Student: A methionine on a helix, with another a turn away, marks a site on the Succinivibrio sulfur relay protein TusD. Which mutations help an antibody Fv fit this target?

Target sequence: MKVLVIIKSPPASQVVHEIATNTIGQLCSNSDVEISGIFFTDSSVSLSSKGICQISSLCNLQENYLKISKNMSIPLFVCGRAFMEQGLAKENICDGFVLSGNMELSMLICSTDKILEF

Starting antibody: VH: QITLKESGPTLVKPTQTLTLTCTVSGFSLTRYIVHWIRQPPGKALEWLGVINIVGLKDYNAAFMSRLTITKDNSKNQVVLTMNNMDPVDTATYYCARPLSEFEVFDYWGQGTLVTVSS VL: DIQMTQSPSSLSASVGDRVTITCKASQDISFELAWYQQKPGKAPKLLIYDAKSRDTGVPDRFSGSGYGTDFTFTISSLQPEDIATYFCQQTLAVAATFGQGTKLEIK

Computed backbone of the complex, before any changes:
């Protein structure tokens, strides 16, 4: 079963991100499940910025997503339009995140069996 | 500096298979996608297809039966294969990278003219 | 497919003139519209995205507007270097579609 995870919630929504990362962890422990990607959009996109590490708790959250991505070979996609609309330059994207958009999201949705939103 | 360059044969006979290679520099195919687009002489651009970061493919319905796009991330190459060429397929072929945040094409190769004739 | 129809197909104007080109989509595409400039023998150059936003380095004389199905591209004061073909692209669908172009000439 292929799952796409979409993250929309602002970085400061600690409970939502705890649920998201715990859910991703549980899915990764299931050999019948493949996570095709984690797609950051809306208010969540600032998590992909280098500048997020000015705030310790948000830096830890960013590092948690990066660690999940590296350990489980799950790509981290970021809506480029939402990223720029928050006043962030594309040069500010943290290594390990991939600027993307609606074309990438549409292709991912069409190739997955389940979508989880946080 | 970001560059894309198309290479391959400039003359193909009807019914033959066309293979074009897009070689990219200044960015990684693990982080950015590349599209193939063609322009028949004096006519509008026609989108052919795309291969995304995770290897998912989408093709123009008019060409999907004879079109294959592949990539090799380590060689920085995206390859277009088009079977059963016809004189109407005479066009300038471009590879292009979208501006990730806005899904528009801001980086183009210089193009290669492919003539299909006896 | 989403069809893009441009008008006029060709246009002749003098340096300093205001030039207007229109593009109509066959269905609602919101603000998902780009404008390109293409000079003979060259690859297209992006000018406008999201209907009205200029790409980096694009002069202020180039502007766009519209929403839904009807879009307008304007050159406020035509310059000699603006001789080119201009065309629109819908960006809503993965299968991009392009207008047939408007050839702009200087009198």
């Amino acid at each position: 079963m292929k799952v796409l995870v979409i993250i929309k919630s602002p970085p400061a929504s600690q409970v939502v991100h705890e649920i998201a990362t715990n859910t991703i962890g549980q899915l990764c422990s299931n050999s019948d499940v493949e996570i095709s990607g984690i797609f950051f959009t809306d208010s969540s996109v600032s998590l992909s910025s280098k500048g997020i590490c000015q705030i310790s708790s948000l830096c830890n959250l960013q590092e948690n997503y990066l660690k999940i991505s590296k350990n489980m070979s799950i790509p981290l996609f970021v809506c480029g339009r939402a990223f720029m609309e928050q006043g962030l330059a594309k040069e500010n994207i943290c290594d390990g995140f991939v600027l993307s958009g609606n074309m990438e999201l549409s292709m991912l949705i069409c190739s997955t069996d389940k979508i989880l939103e946080f | 500096q970001i560059t894309l360059k198309e290479s391959g044969p400039t003359l193909v006979k009807p019914t033959q298979t066309l293979t074009l290679t897009c070689t990219v520099s200044g960015f990684s195919l693990t982080r950015y996608i590349v599209h193939w687009i063609r322009q028949p002489p004096g006519k509008a651009l026609e989108w052919l297809g795309v291969i995304n970061i995770v290897g998912l493919k989408d093709y123009n319905a008019a060409f999907m039966s004879r079109l294959t796009i592949t990539k090799d991330n380590s060689k920085n190459q995206v390859v277009l294969t088009m079977n059963n060429m016809d004189p109407v397929d005479t066009a300038t072929y471009y590879c292009a990278r979208p501006l990730s945040e806005f899904e528009v094409f801001d980086y183009w190769g210089q193009g290669t003219l492919v003539t299909v004739s006896s | 497919d989403i069809q893009m129809t441009q008008s006029p197909s060709s246009l002749s104007a003098s340096v300093g003139d205001r030039v207007t080109i229109t593009c109509k989509a066959s269905q609602d595409i919101s603000f998902e519209l780009a404008w390109y400039q293409q000079k003979p023998g060259k690859a297209p150059k992006l000018l406008i995205y999201d209907a009205k936003s200029r790409d980096t380095g694009v002069p202020d004389r180039f502007s766009g507007s519209g929403y839904g199905t009807d879009f307008t591209f304007t050159i406020s004061s035509l310059q000699p270097e603006d001789i080119a073909t201009y065309f629109c692209q819908q960006t809503l669908a993965v299968a991009a579609t392009f207008g047939q172009g408007t050839k702009l000439e200087i009198k």

Tutor: Every structure and effect here comes from computed prediction, with no binding measurements behind it. Numbering runs sequentially along each chain, not by an antibody scheme. Each mutant is compared with the template, the best design so far.

Student: Tighter or looser binding after heavy-chain I to Y at position 33, in CDR-H1?

Tutor: The starting antibody has no reliable placement on the target, so the isoleucine's partners are unknown. Neither, really: predicted binding is about the same, and the template stays. The placement remains uncertain with tyrosine.

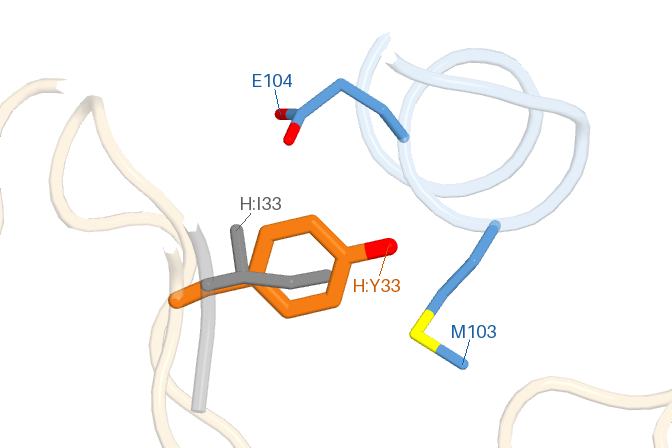
Heavy-chain I to Y at position 33 is shown with target M103 and E104, with the old side chain gray, the new one orange and target residues blue. These views use one predicted model apiece and draw its polar contacts as dashes; the text follows the consensus of the predictions, so the two can differ.

Student: Which way does heavy-chain I to Y at position 53, in CDR-H2, shift affinity?

Tutor: This isoleucine's contacts are also undefined. Downward; predicted affinity drops. The mutant has no dependable pose to explain why.

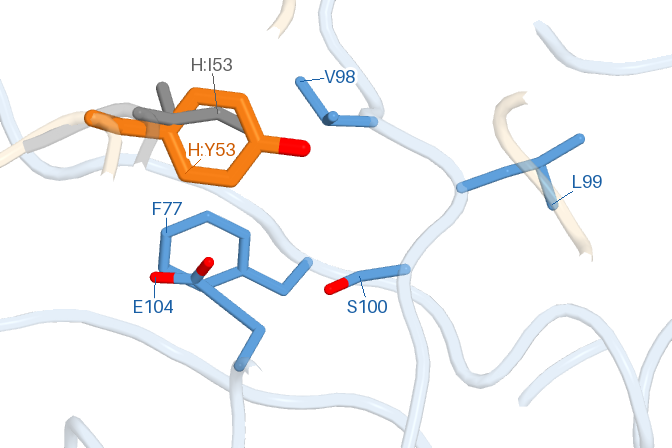
Heavy-chain I to Y at position 53 is shown with target F77, V98, L99, S100 and E104.

Student: Does heavy-chain I to F at position 53 reduce affinity?

Tutor: Yes, the prediction is that it does. The pose is still unsettled, but phenylalanine lacks tyrosine's hydroxyl, so their shared bulky ring may be the trouble.

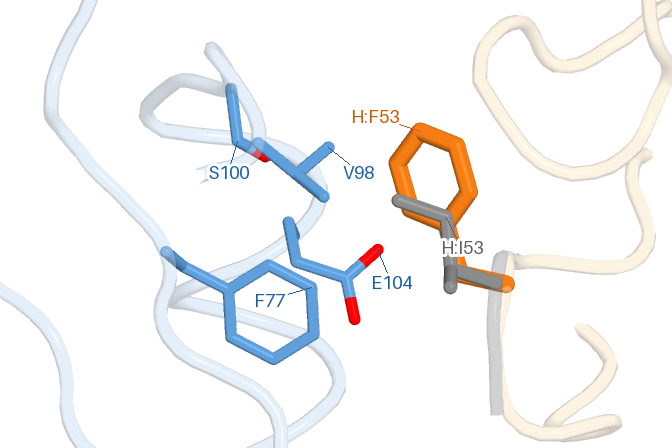
Heavy-chain I to F at position 53 is shown with target F77, V98, S100 and E104.

Student: Would heavy-chain F to W at position 102, in CDR-H3, make binding worse or better?

Tutor: The phenylalanine has no assignable partners. Better, by prediction, and this becomes the template. The antibody now takes a definite pose, with the tryptophan against target R81 and M84. Its larger ring probably covers more of those two long side chains.

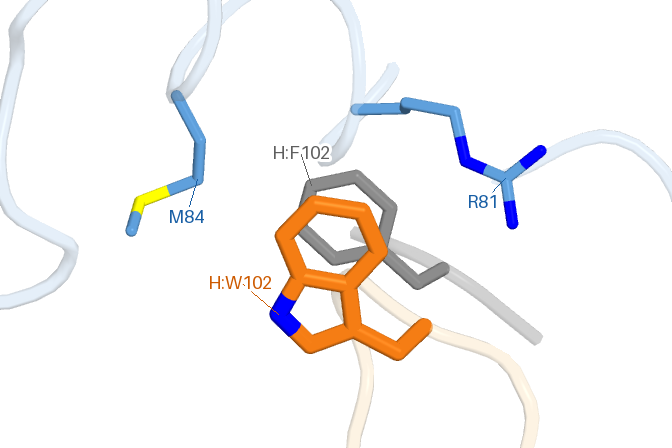
Heavy-chain F to W at position 102 is shown with target R81 and M84.

Student: On this template, does a mutant with heavy-chain I to Y at position 53 retain less affinity?

Tutor: Here the isoleucine rests against target F77. Yes, it is predicted to retain far less. The pose becomes uncertain, again suggesting that an aromatic ring is too bulky here.

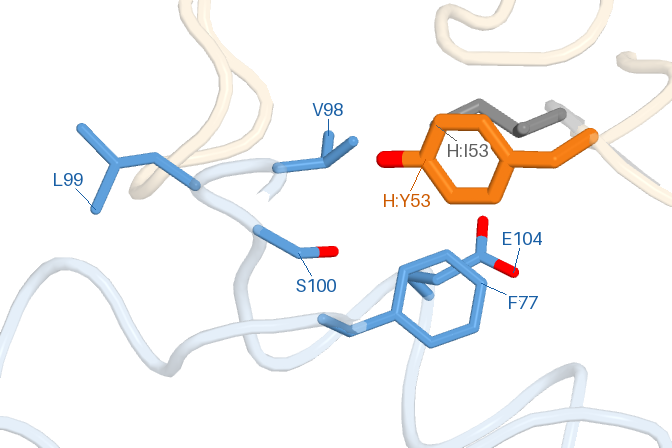
Heavy-chain I to Y at position 53 appears beside target F77, V98, L99, S100 and E104.

Student: Assume heavy-chain V to L at position 50, in CDR-H2. Is binding predicted to drop?

Tutor: The valine sits against target M107. Yes, it is predicted to drop sharply, and no trustworthy pose remains. Leucine is also hydrophobic, so its extra length or different branching is the likely problem.

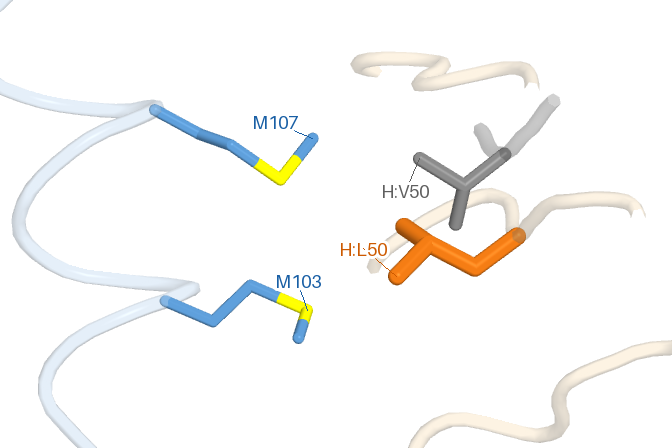
Heavy-chain V to L at position 50 is shown with target M103 and M107.

Student: Tighter or looser after light-chain V to I at position 94, in CDR-L3?

Tutor: This valine touches target M103 and M107. Looser, in the prediction. The mutant cannot be placed reliably, so crowding by the added carbon is only a guess.

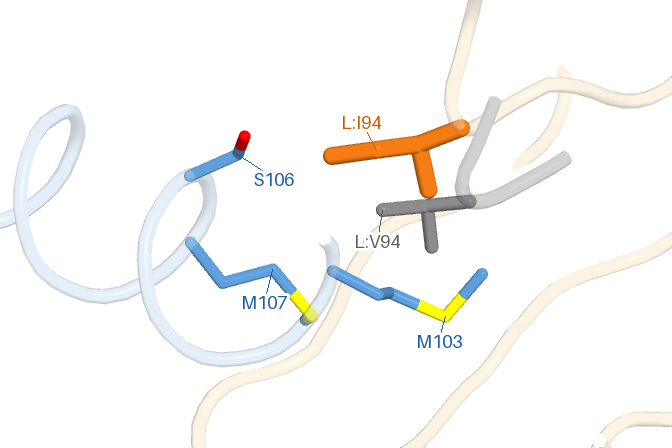
Light-chain V to I at position 94 is shown with target M103, S106 and M107.

Student: In which direction does heavy-chain V to D at position 50 move affinity?

Tutor: That is the valine against target M107 again. Downward; expected affinity falls steeply, and the pose is unresolved. Burying a charge beside methionine is probably costly. Taken with leucine, this suggests a need for something both small and nonpolar.

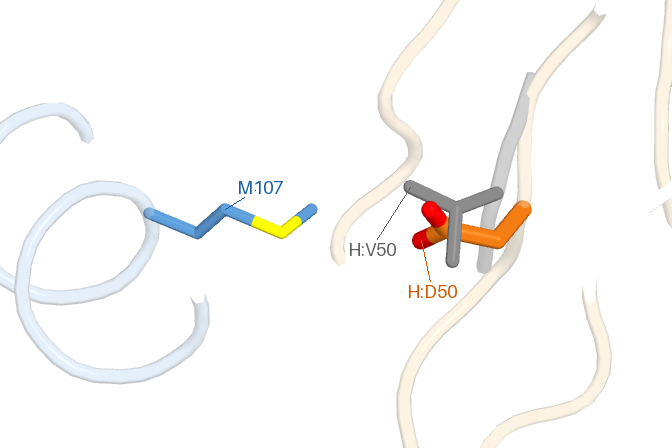
Heavy-chain V to D at position 50 is laid onto the template's pose beside target M107.

Student: Does heavy-chain S to P at position 100, in CDR-H3, reduce affinity?

Tutor: The serine lies against target L99. No, it greatly raises predicted affinity, and the mutation is carried forward. Proline contacts both L99 and S100 of the target. Its ring adds nonpolar surface and may hold the loop in a shape suited to binding.

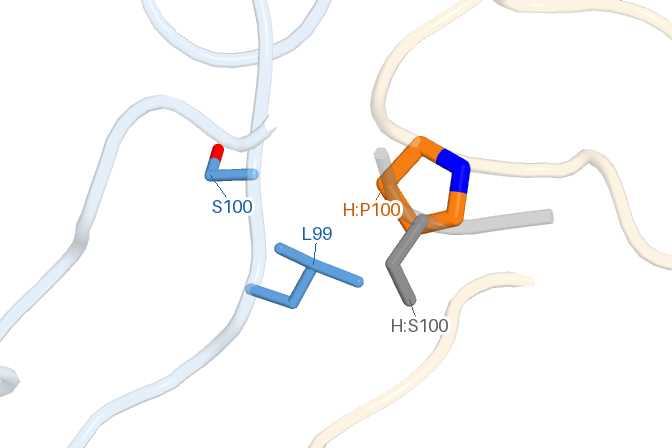
Heavy-chain S to P at position 100 is shown with target L99 and S100.

Student: Take heavy-chain N to P at position 52 and V to L at position 54, in CDR-H2, with light-chain E to D at position 32, in CDR-L1. Would binding be worse or better?

Tutor: The asparagine hydrogen-bonds to target E104 and nestles against it and M107. The valine only grazes target S36, P75, F77 and L108, and the glutamate forms a salt bridge with target R81. Much worse, as modelled, with no clear pose. Proline cannot donate that hydrogen bond and may distort the loop, but the blame cannot be assigned to one mutation.

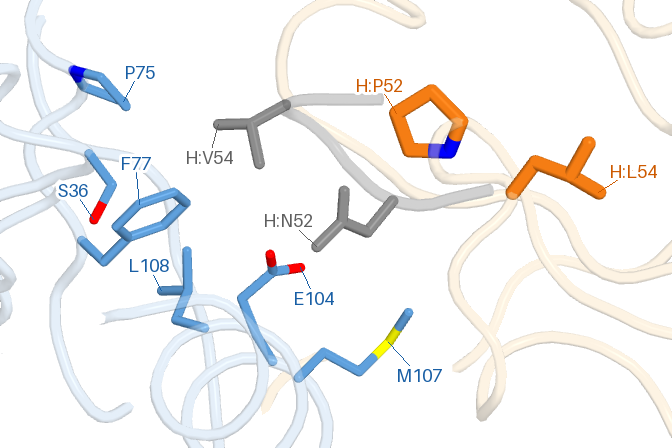
Heavy-chain N to P at position 52 and V to L at position 54 are laid onto the template's pose near target residues including F77, E104 and M107.

Student: Does a mutant combining heavy-chain E to Y at position 103, in CDR-H3, with light-chain E to D at position 32 and V to M at position 94 retain less affinity?

Tutor: The heavy-chain glutamate lies against target N102 and M103 and hydrogen-bonds to their backbone. The light-chain glutamate pairs with target R81, and the valine touches target M103 and M107. Yes, it is expected to retain less.

Tyrosine keeps only the contact with target M103, without the hydrogen bonds. Both light-chain replacements keep their partners, though light-chain D50 loses its salt bridge to target R81. The lost polar contacts plausibly explain the decline, but no mutation is isolated.

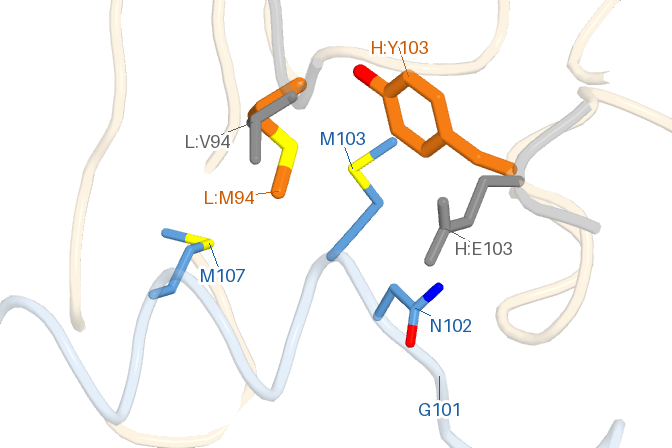
Heavy-chain E to Y at position 103 and light-chain V to M at position 94 are shown with target G101, N102, M103 and M107.

Student: Suppose heavy-chain E to Q at position 101, in CDR-H3, is introduced. Is binding predicted to drop?

Tutor: The glutamate contacts target G80, R81 and M84, with a backbone hydrogen bond to R81 and a salt bridge to target K90. Yes, a large drop is predicted. Glutamine keeps the hydrogen bond and the contacts with target G80 and M84, and heavy-chain I33 gains contact with target M103. But the salt bridge and the packing against R81 are gone. The two side chains are nearly the same size, so the charge probably matters most.

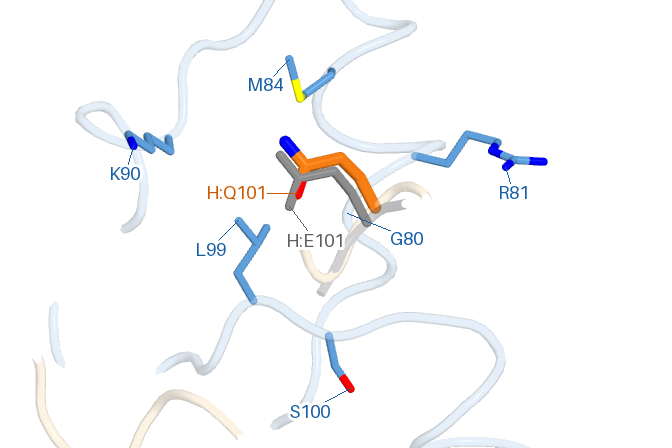
Heavy-chain E to Q at position 101 is shown with target residues including G80, R81, M84 and K90.

Student: Tighter or looser after heavy-chain N to S at position 52?

Tutor: The asparagine touches target E104 and M107, hydrogen-bonding to the former. Much tighter, by prediction, and this becomes the template. Serine keeps the hydrogen bond and the M107 contact. Heavy-chain I53 gains a backbone hydrogen bond to target E104, while heavy-chain I33 and V54 settle against target M103 and F77, respectively. Light-chain V94 loses contact with target M107. The shorter side chain seems to let CDR-H2 sit closer.

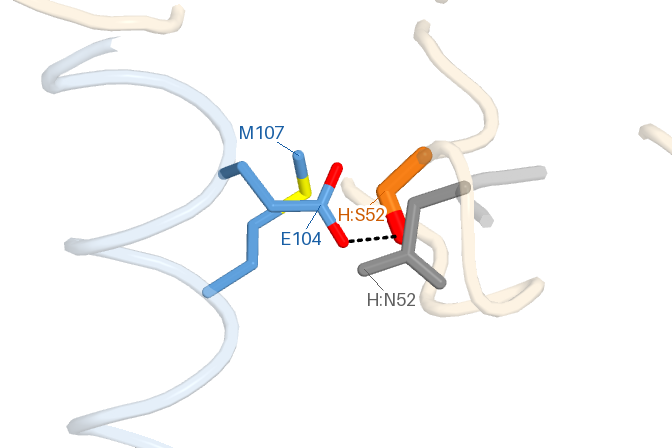
Heavy-chain N to S at position 52 is shown with target E104 and M107.

Student: Which way does affinity go with heavy-chain K to T at position 57 and P to V at position 98, plus light-chain E to L at position 32?

Tutor: The lysine, in CDR-H2, just brushes target M107, and the proline, in CDR-H3, rests on target M103. In this template the glutamate only skims target R81. Upward; predicted affinity rises, and all three are kept. Each replacement makes much the same contact as before, so the contacts neither explain the gain nor single out a mutation.

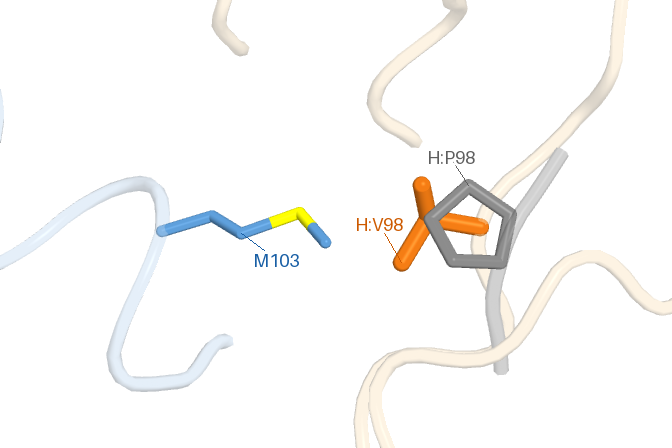
Heavy-chain P to V at position 98 is shown with target M103.

Student: Which design ranks highest overall?

Tutor: That last mutant: VH: QITLKESGPTLVKPTQTLTLTCTVSGFSLTRYIVHWIRQPPGKALEWLGVISIVGLTDYNAAFMSRLTITKDNSKNQVVLTMNNMDPVDTATYYCARVLPEWEVFDYWGQGTLVTVSS VL: DIQMTQSPSSLSASVGDRVTITCKASQDISFLLAWYQQKPGKAPKLLIYDAKSRDTGVPDRFSGSGYGTDFTFTISSLQPEDIATYFCQQTLAVAATFGQGTKLEIK

It carries heavy-chain S52, T57, V98, P100 and W102 with light-chain L32. Its predicted binding is far better than the starting antibody's, and its interface is modelled with confidence.

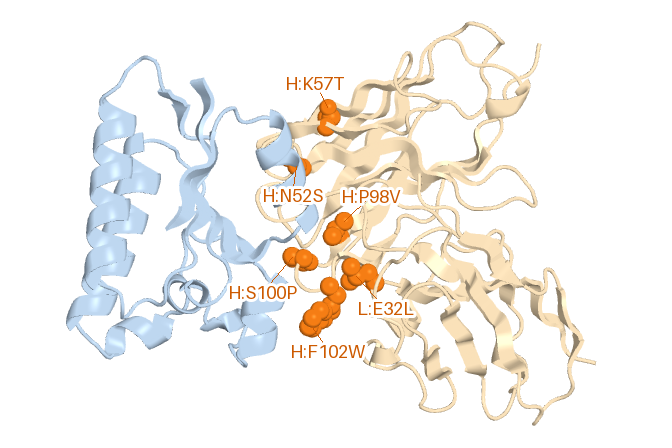
The whole final complex is shown with the target pale blue, the antibody pale orange and side chains that differ from the start as orange spheres.

Student: So what does this target want from a binder?

Tutor: The predictions favor an interface carried mostly by the heavy chain. In CDR-H3, that means proline at 100 against target L99 and S100, a negative charge at 101 for target K90, and a broad ring at 102 over target R81 and M84. Heavy-chain E103 bonding to the target backbone and light-chain D50 pairing with target R81 also look useful, though neither is tested alone.

In CDR-H2, they favor a small hydrogen-bonding residue at 52 for target E104, valine at 50 against target M107, and isoleucine at 53 against target F77. Light-chain V94 suits target M103. They disfavor aromatic rings at heavy-chain 53, extra length or negative charge at heavy-chain 50, a neutral residue at heavy-chain 101 and, more tentatively, added bulk at light-chain 94.